Engineer: A threonine in a loop just beyond a helix stands out on our target, an aspartate/glutamate racemase family protein from Enterobacteriaceae. The binder is an antibody Fv, with heavy (HC) and light (LC) chains each numbered sequentially.

The target sequence is: MKKLGLIGGTGPESTLLYYRKFVYEANKRIGDTFFPSLTIESINVYDVLAMCGREDYEALTKYLAKAVGNLVAAGAEVVALTGNTPHIVFNELQSCTTVPLTCSPLISTPRC

The starting binder is: VH: QVKLQQSGAEFVKAGASVKLSCKTSGYDADYIFLHWVKQSPGQGLEWIGEIYIDSDYRNYNQKFKGKATLTVDKSSSTAYMHLNSLTSEDSAVYYCTSGLFVSDSWGQGTTVTVSS VL: DIELTQSPLSLPVSLGDQASISCTSSQSLLSYNGNNYLHWYLQKPGQSPKLLIYTASYRYSGVPDRFSGSGSGTDFTLKISRVEAADLGIYFCSQILGGQLTFGGGTKLEIK

In silico complex, binder last:
Amino acid sequence: MKKLGLIGGTGPESTLLYYRKFVYEANKRIGDTFFPSLTIESINVYDVLAMCGREDYEALTKYLAKAVGNLVAAGAEVVALTGNTPHIVFNELQSCTTVPLTCSPLISTPRC
Amino acid sequence: QVKLQQSGAEFVKAGASVKLSCKTSGYDADYIFLHWVKQSPGQGLEWIGEIYIDSDYRNYNQKFKGKATLTVDKSSSTAYMHLNSLTSEDSAVYYCTSGLFVSDSWGQGTTVTVSS
Amino acid sequence: DIELTQSPLSLPVSLGDQASISCTSSQSLLSYNGNNYLHWYLQKPGQSPKLLIYTASYRYSGVPDRFSGSGSGTDFTLKISRVEAADLGIYFCSQILGGQLTFGGGTKLEIK
């Protein structure tokens, strides 16, 4: 299993839901004594909302790219975004790095 | 906006090594996934690898493992590519680029000419 | 590796002509989120490549609307509705999925 990095804090409740779902689904699939390795880069949702509010999607993409960089430095091999708002720039973010990105299953935006 | 300034042309003998530089500047330079790309006459563009400026993260094209080594000096905001054991097939223009949506910034290219 | 094959390799045109350039991928570039991660660049003589189209069909900032991208899965097309002198150069498709950045072989758009 590839090590998961999670961009969280976007908001905090969605991060908790993703964490719970991920670890228990992996436990259910793999075995009763298995919890997966995971790292979380918790960012400030209010920074994300401010960038979206002024429609500065270049700044938002760069902000999230830093979070991806921090996660891969901690050993993440795949990175998931949480919260609807970061997913606005999912295509832009995936297009700037070879790090595999994935959507949270709790997201229903057109870009994810 | 990120600006990428590459080092000047290199004229080197086969068997030697060369170290190319790509200096980053601008407010956003500390969160760049930086790519290196080779352009040979008649071969188009080949990706060499990716480095994250602020970490040990590296991802190489398998073809260039052992040929190219990517490093960064954070104190000078400069990325480097070391090419070893040069042959005439290494003669090319080498670009650094910040990739899509980080201002789509490309360096001006560095020409490397390898002589026998 | 994901291979990209461009056709034609050389495309002679008269100014004002419509031009069409094909890019075929060895693997699907359609992600689970419904997006196709194929990108188009133009390299003018003596210049670095510049982004034209991202995610198959989205024009990058400042790109004229006479440029359009289309396609899905493995087959993609770039169209120029009326070629201008500024459009001459080499066109590359690219993709970044599968852990590597790869490029098509290029299509030279030149005066007939």

Analyst: That is target Thr98, hydrogen-bonded to HC Glu50, Tyr57 and Asn59. All structures and binding outcomes here are computed rather than measured. Each variant is compared with the parent sequence, the best design so far.

Engineer: What does HC p.Val102Arg do in CDR-H3?

Analyst: Predicted affinity falls. Val102 rests against target Lys62, and the variant has no reliable placement. A positive side chain beside that lysine may be repelled.

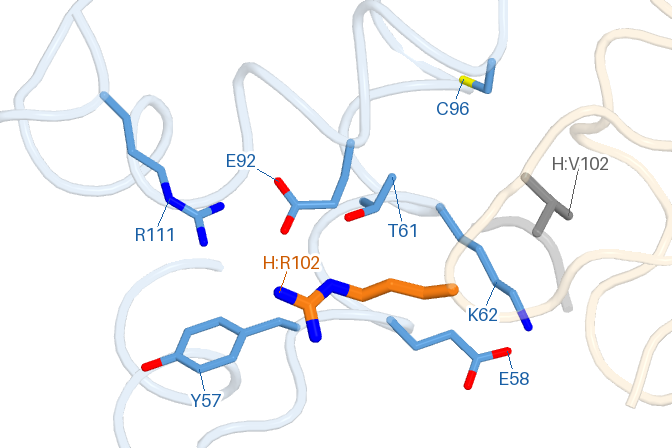
HC p.Val102Arg overlaid on the parent pose near target Lys62 and Glu92, with the old side chain gray, the new orange and target residues blue. Each close-up shows one of several predicted models, with close polar atoms joined by dashes; the text counts only contacts that most of the models share.

Engineer: And HC p.Tyr57Met/LC p.Tyr32Leu/LC p.Gly99Asp?

Analyst: Computed binding goes down sharply. HC Tyr57 hydrogen-bonds to target Thr98, and LC Tyr32 to target Thr102 and the Cys103 backbone. Neither replacement has a hydroxyl, and Asp99 adds charge near target Thr98. The pose is uncertain, and no single mutation can be blamed.

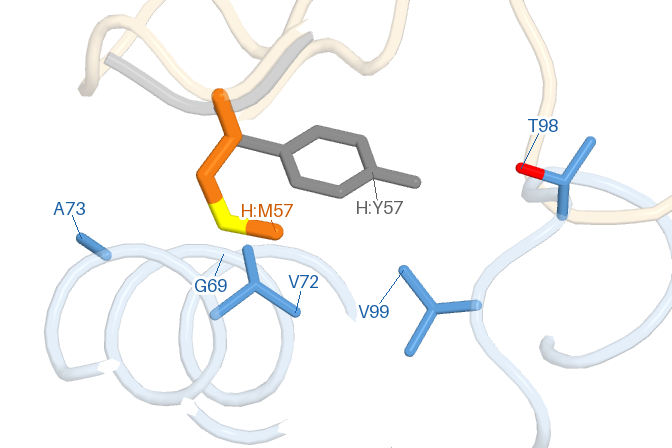
HC p.Tyr57Met overlaid on the parent pose near target Val72, Thr98 and Val99.

Engineer: What about LC p.Gly99Leu alone?

Analyst: It is predicted to be very damaging. This CDR-L3 glycine only grazes target Thr98, yet leucine leaves the docking unresolved. The loop may need glycine's small size or backbone flexibility.

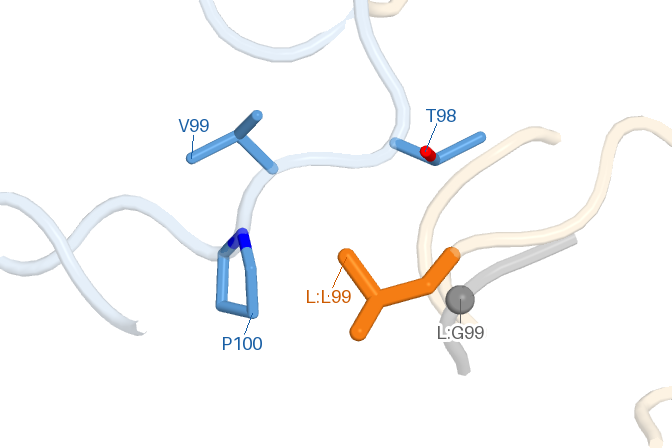
LC p.Gly99Leu overlaid on the parent pose near target Thr98.

Engineer: How does LC p.Thr55Arg fare in CDR-L2?

Analyst: Predicted affinity is much lower. Thr55 sits against target Asn91, and no dependable pose emerges with arginine, which is perhaps too long for that spot.

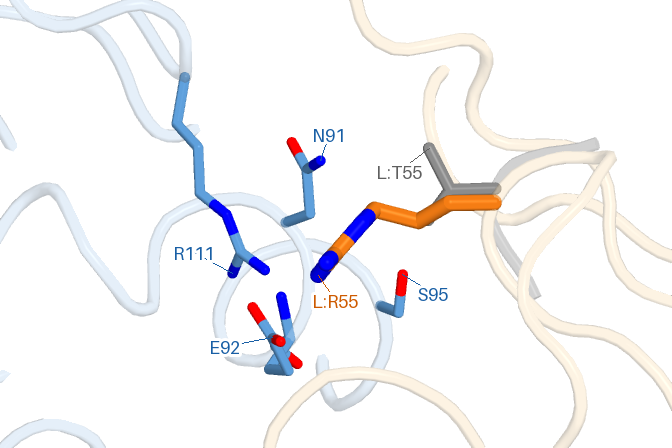
LC p.Thr55Arg overlaid on the parent pose near target Asn91 and Glu92.

Engineer: Take HC p.Phe101His/LC p.Asn35Leu/LC p.Gly99His.

Analyst: That is a large predicted loss. HC Phe101 covers target Glu92 and Ser95, while LC Asn35 hydrogen-bonds to target Asn91, which a leucine side chain cannot do. The new contacts are unclear, and replacing LC Gly99 might be harmful enough by itself.

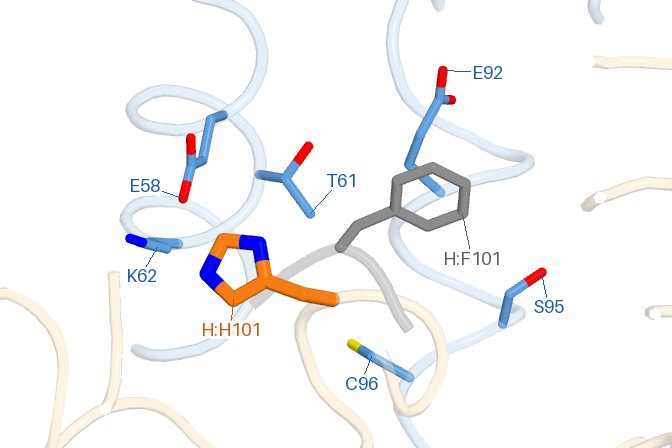
HC p.Phe101His overlaid on the parent pose near target Glu92 and Ser95.

Engineer: What happens with HC p.Phe33Tyr/HC p.Tyr52Trp/LC p.Leu97Phe?

Analyst: Predicted affinity falls steeply. HC Phe33 nestles among target Val68, Gly69, Thr97 and Val99, HC Tyr52 lies on target Gly69, and LC Leu97 has no stable contact. All three side chains grow, so crowding is plausible, but there is no trustworthy pose to show it.

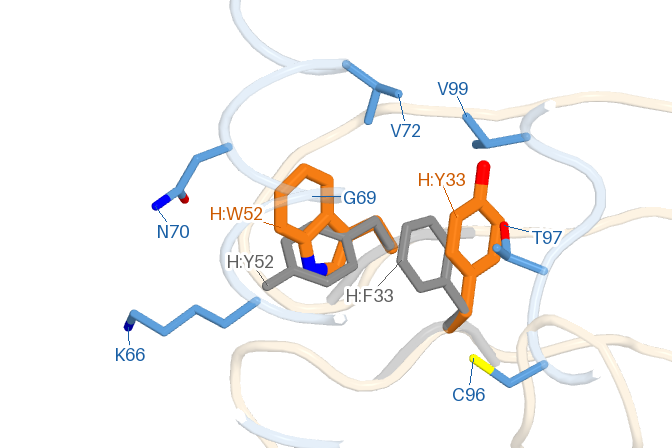
HC p.Phe33Tyr/HC p.Tyr52Trp overlaid on the parent pose near target Gly69 and Thr97.

Engineer: And HC p.Tyr31Pro/HC p.Phe101Tyr?

Analyst: Computed binding goes down. Proline gives up Tyr31's contact with target Lys66. Tyr101 merely brushes target Thr61 and Cys96, whereas phenylalanine lay against Glu92 and Ser95. Either loss of packing could be responsible.

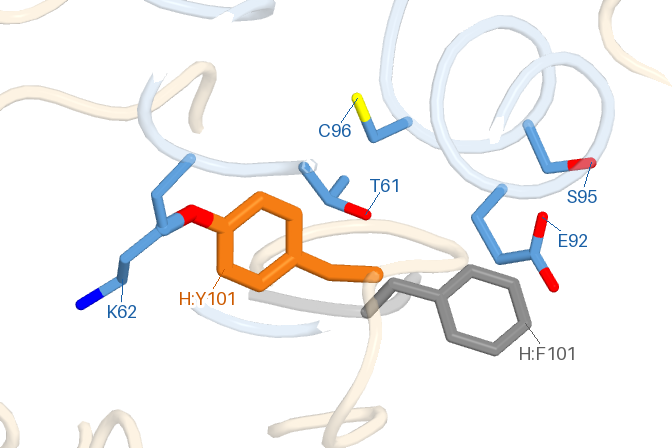
HC p.Phe101Tyr near target Thr61, Glu92, Ser95 and Cys96.

Engineer: What does HC p.Glu50His do in CDR-H2?

Analyst: It is predicted to be severely damaging. Glu50 hydrogen-bonds to target Thr97 and Thr98, including the latter's backbone. A carboxylate can accept several such bonds at once. Histidine probably cannot reproduce that geometry, and the pose becomes unreliable.

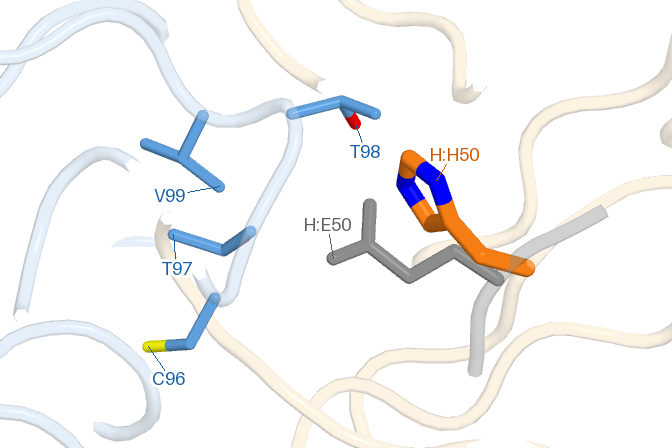
HC p.Glu50His overlaid on the parent pose near target Thr97 and Thr98.

Engineer: What about HC p.Tyr52Phe?

Analyst: Predicted affinity rises. The ring stays on target Gly69, where the lack of a side chain leaves a flat patch of helix. HC Asp54 gains a salt bridge to target Lys66 and HC Leu100 meets target Cys96, though HC Val102 leaves target Lys62. Dropping the hydroxyl may let the loop settle better. This becomes the parent sequence.

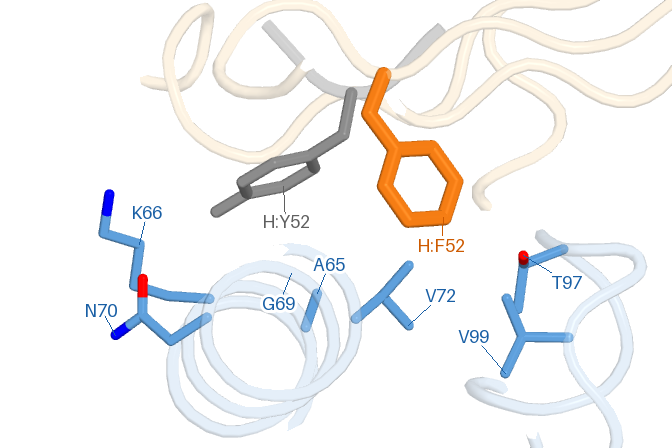
HC p.Tyr52Phe near target Ala65, Lys66 and Gly69.

Engineer: How does HC p.Tyr31Lys/HC p.Phe52Tyr/HC p.Asp54Glu compare?

Analyst: It brings a large predicted loss, with uncertain docking. Lysine replaces a ring lying against target Lys62 and Lys66, which may cause repulsion. The hydroxyl also returns at position 52, and the acid paired with Lys66 lengthens. Their effects cannot be separated.

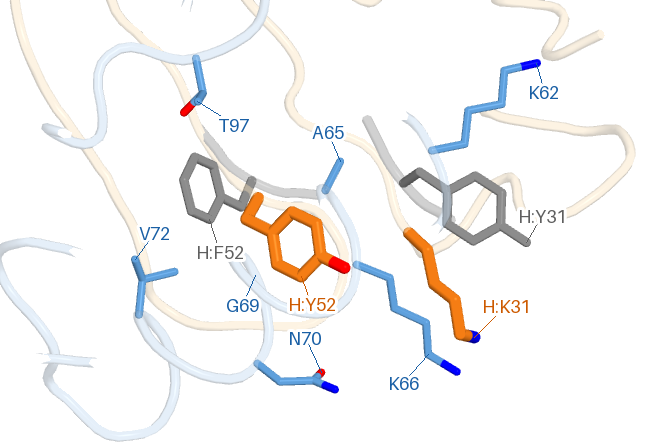
HC p.Phe52Tyr/HC p.Tyr31Lys near target Lys62, Lys66 and Gly69.

Engineer: And LC p.Tyr37Arg in CDR-L1?

Analyst: Predicted affinity is lower. Tyr37 lies across target Asn91 and Gln94 and hydrogen-bonds to Asn91. Arginine bonds to Gln94 but abandons Asn91. LC Asn35 also loses its bond to Asn91, and HC Tyr31 its contact with target Lys62. A flat ring seems to suit the two amides better.

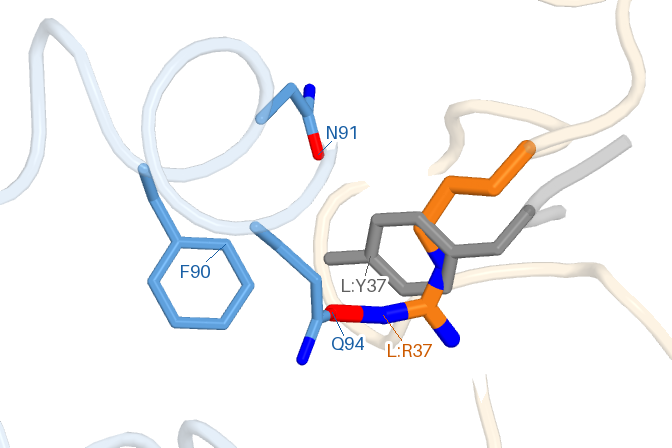
LC p.Tyr37Arg near target Asn91 and Gln94.

Engineer: What of HC p.Tyr31Glu/HC p.Phe33Asp in CDR-H1?

Analyst: Computed binding goes far down, and the placement is doubtful. Tyr31 contacts target Lys62 and Lys66, and Phe33 target Val68 and Thr97. Glutamate might suit the lysines, but both rings disappear, and aspartate beside a valine probably makes a poor trade.

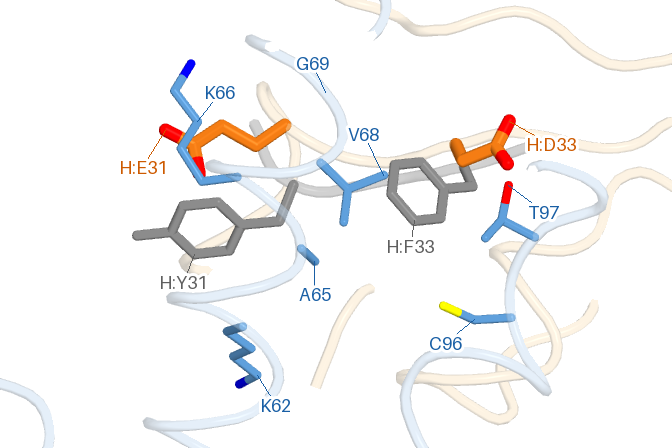
HC p.Tyr31Glu/HC p.Phe33Asp overlaid on the parent pose near target Lys62, Lys66 and Val68.

Engineer: Consider HC p.Gly99Leu/LC p.Gln100Ser.

Analyst: The pair is predicted to be advantageous and is carried forward. Before and after, HC position 99 only skims target Ser95 and Cys96, and LC position 100 target Thr98, so their contacts do not explain it. Elsewhere, the HC Tyr27 backbone gains a hydrogen bond to target Lys62, as does LC His39 to target Ser95, while HC Asp28 loses its salt bridge to Lys62. The CDR3 loops may have shifted.

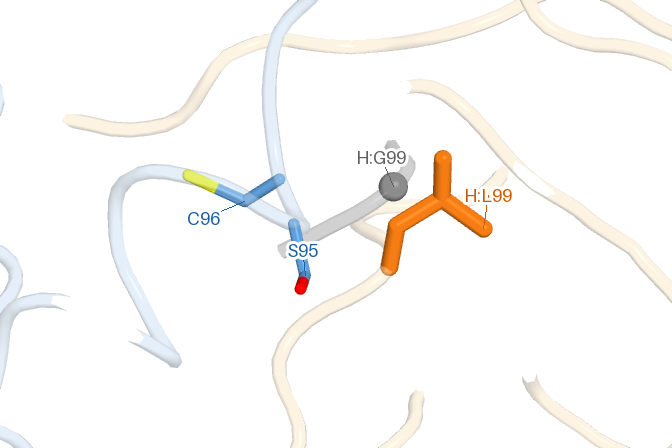
HC p.Gly99Leu near target Ser95 and Cys96.

Engineer: What does HC p.Ser98Asp do?

Analyst: It is predicted to be tolerated, with about the same result, so the parent sequence stays. Both residues hardly reach target Cys96. HC Leu100 picks up target Glu92, while HC Phe33 loses target Val99.

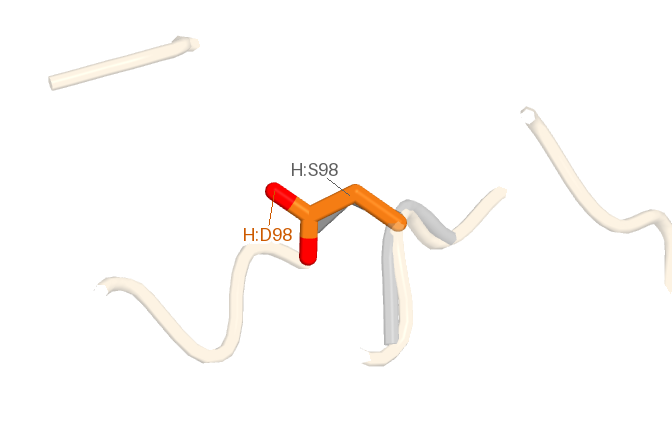
HC p.Ser98Asp, with no target residue close enough to draw.

Engineer: What about HC p.Val102Arg on the present parent sequence?

Analyst: This time predicted affinity is higher, and the mutation is kept. Val102 now lies against target Tyr57 and Glu58 rather than Lys62. Arginine retains Tyr57 and binds target Glu92 through a salt bridge and a backbone hydrogen bond. HC Leu100 and Phe101 gain packing too, though HC Phe33 loses target Val99. The intervening mutations appear to have moved this position into acidic surroundings that welcome a positive charge.

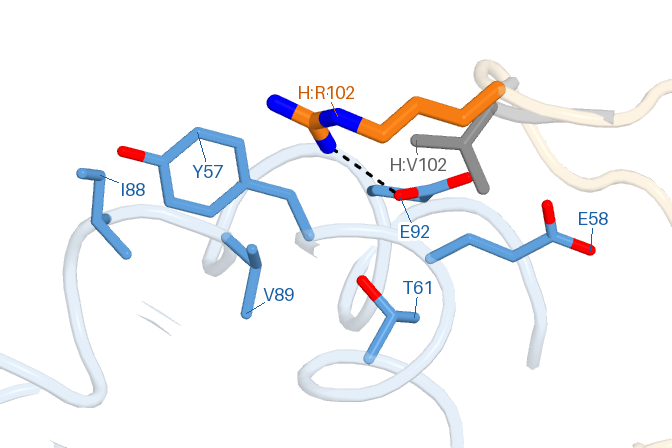
HC p.Val102Arg near target Tyr57, Glu58 and Glu92.

Engineer: And HC p.Ser55Asn/LC p.Tyr32Ser/LC p.Tyr37Phe?

Analyst: That is a predicted gain, giving a new parent sequence. HC Asn55 hydrogen-bonds to the backbone of target Gly69, which serine scarcely reached. LC Ser32 gives up a bond to the target Cys103 backbone. LC Phe37 still covers target Asn91 and Gln94 but loses its hydrogen bond to Asn91, while LC Asn33 gains one and HC Phe101 slips off that residue. No single mutation can take the credit.

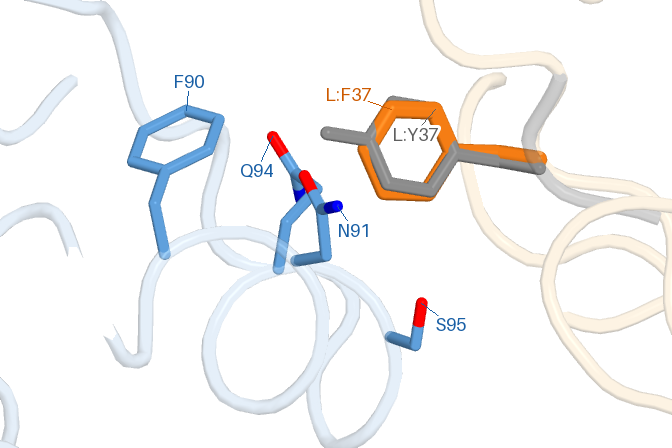
LC p.Tyr37Phe near target Asn91 and Gln94.

Engineer: How does HC p.Tyr27His fare?

Analyst: Computed binding is essentially unchanged, and tyrosine stays. The backbone hydrogen bond to target Lys62 disappears, while LC Asn33 gains one to the target Cys112 backbone, perhaps compensating.

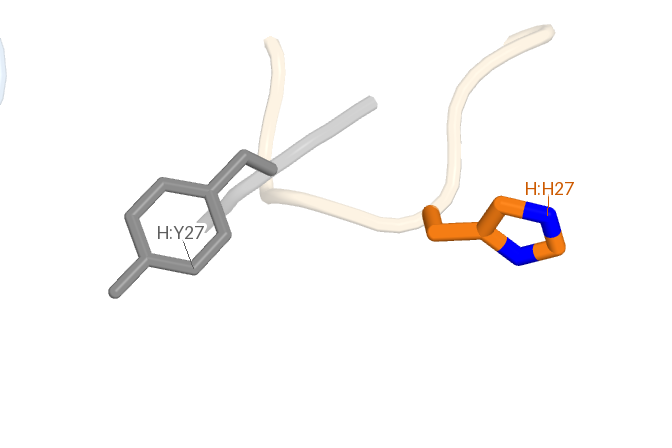
HC p.Tyr27His, with the old binder overlaid on the new pose and no target residue close enough to draw.

Engineer: And HC p.Ser98Gly?

Analyst: It is predicted to be tolerated but is not adopted. Glycine, like serine and aspartate, only grazes target Cys96, so this side chain seems to contribute little.

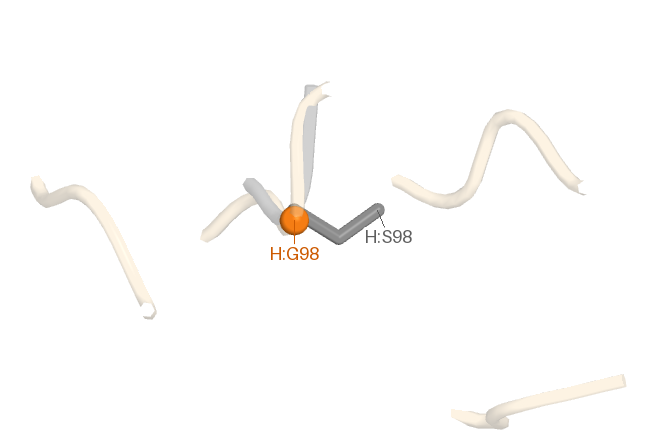
HC p.Ser98Gly, with no target residue close enough to draw.

Engineer: Which design is best overall?

Analyst: The one carrying HC p.Tyr52Phe/p.Ser55Asn/p.Gly99Leu/p.Val102Arg and LC p.Tyr32Ser/p.Tyr37Phe/p.Gln100Ser. Its predicted affinity is far higher than the starting binder's, and its interface is modelled with confidence.

Its sequence is: VH: QVKLQQSGAEFVKAGASVKLSCKTSGYDADYIFLHWVKQSPGQGLEWIGEIFIDNDYRNYNQKFKGKATLTVDKSSSTAYMHLNSLTSEDSAVYYCTSLLFRSDSWGQGTTVTVSS VL: DIELTQSPLSLPVSLGDQASISCTSSQSLLSSNGNNFLHWYLQKPGQSPKLLIYTASYRYSGVPDRFSGSGSGTDFTLKISRVEAADLGIYFCSQILGGSLTFGGGTKLEIK

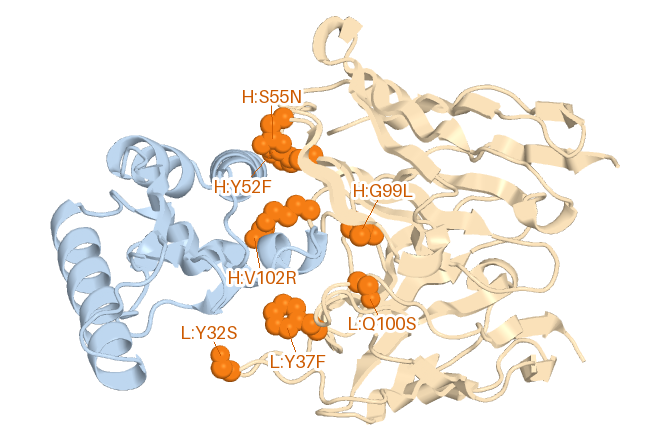
The final complex, with the target pale blue, the binder pale orange and side chains that differ from the start as orange spheres.

Engineer: So what does this target want from a binder?

Analyst: The predictions favor hydrogen-bonding partners for target Thr97 and Thr98, notably HC Glu50, supported by HC Asn59. They favor aromatic rings along the helices: HC Phe33 on target Val68, HC Phe52 on Gly69, HC Tyr31 on Lys62 and Lys66, HC Phe101 on Glu92 and Ser95, and LC Phe37 on Asn91 and Gln94. Small polar side chains, LC Asn33, Asn35 and His39, serve target Asn91 and Ser95. Charges do best with an opposite partner in reach, as with HC Asp54 at target Lys66 and HC Arg102 at target Glu92.

They argue against positive charge beside the target lysines, arginine at LC positions 37 and 55, histidine at HC position 50, and bulk in place of LC Gly99. Evidence for the rings at HC positions 31, 33 and 101 is less direct, because they only change alongside other mutations.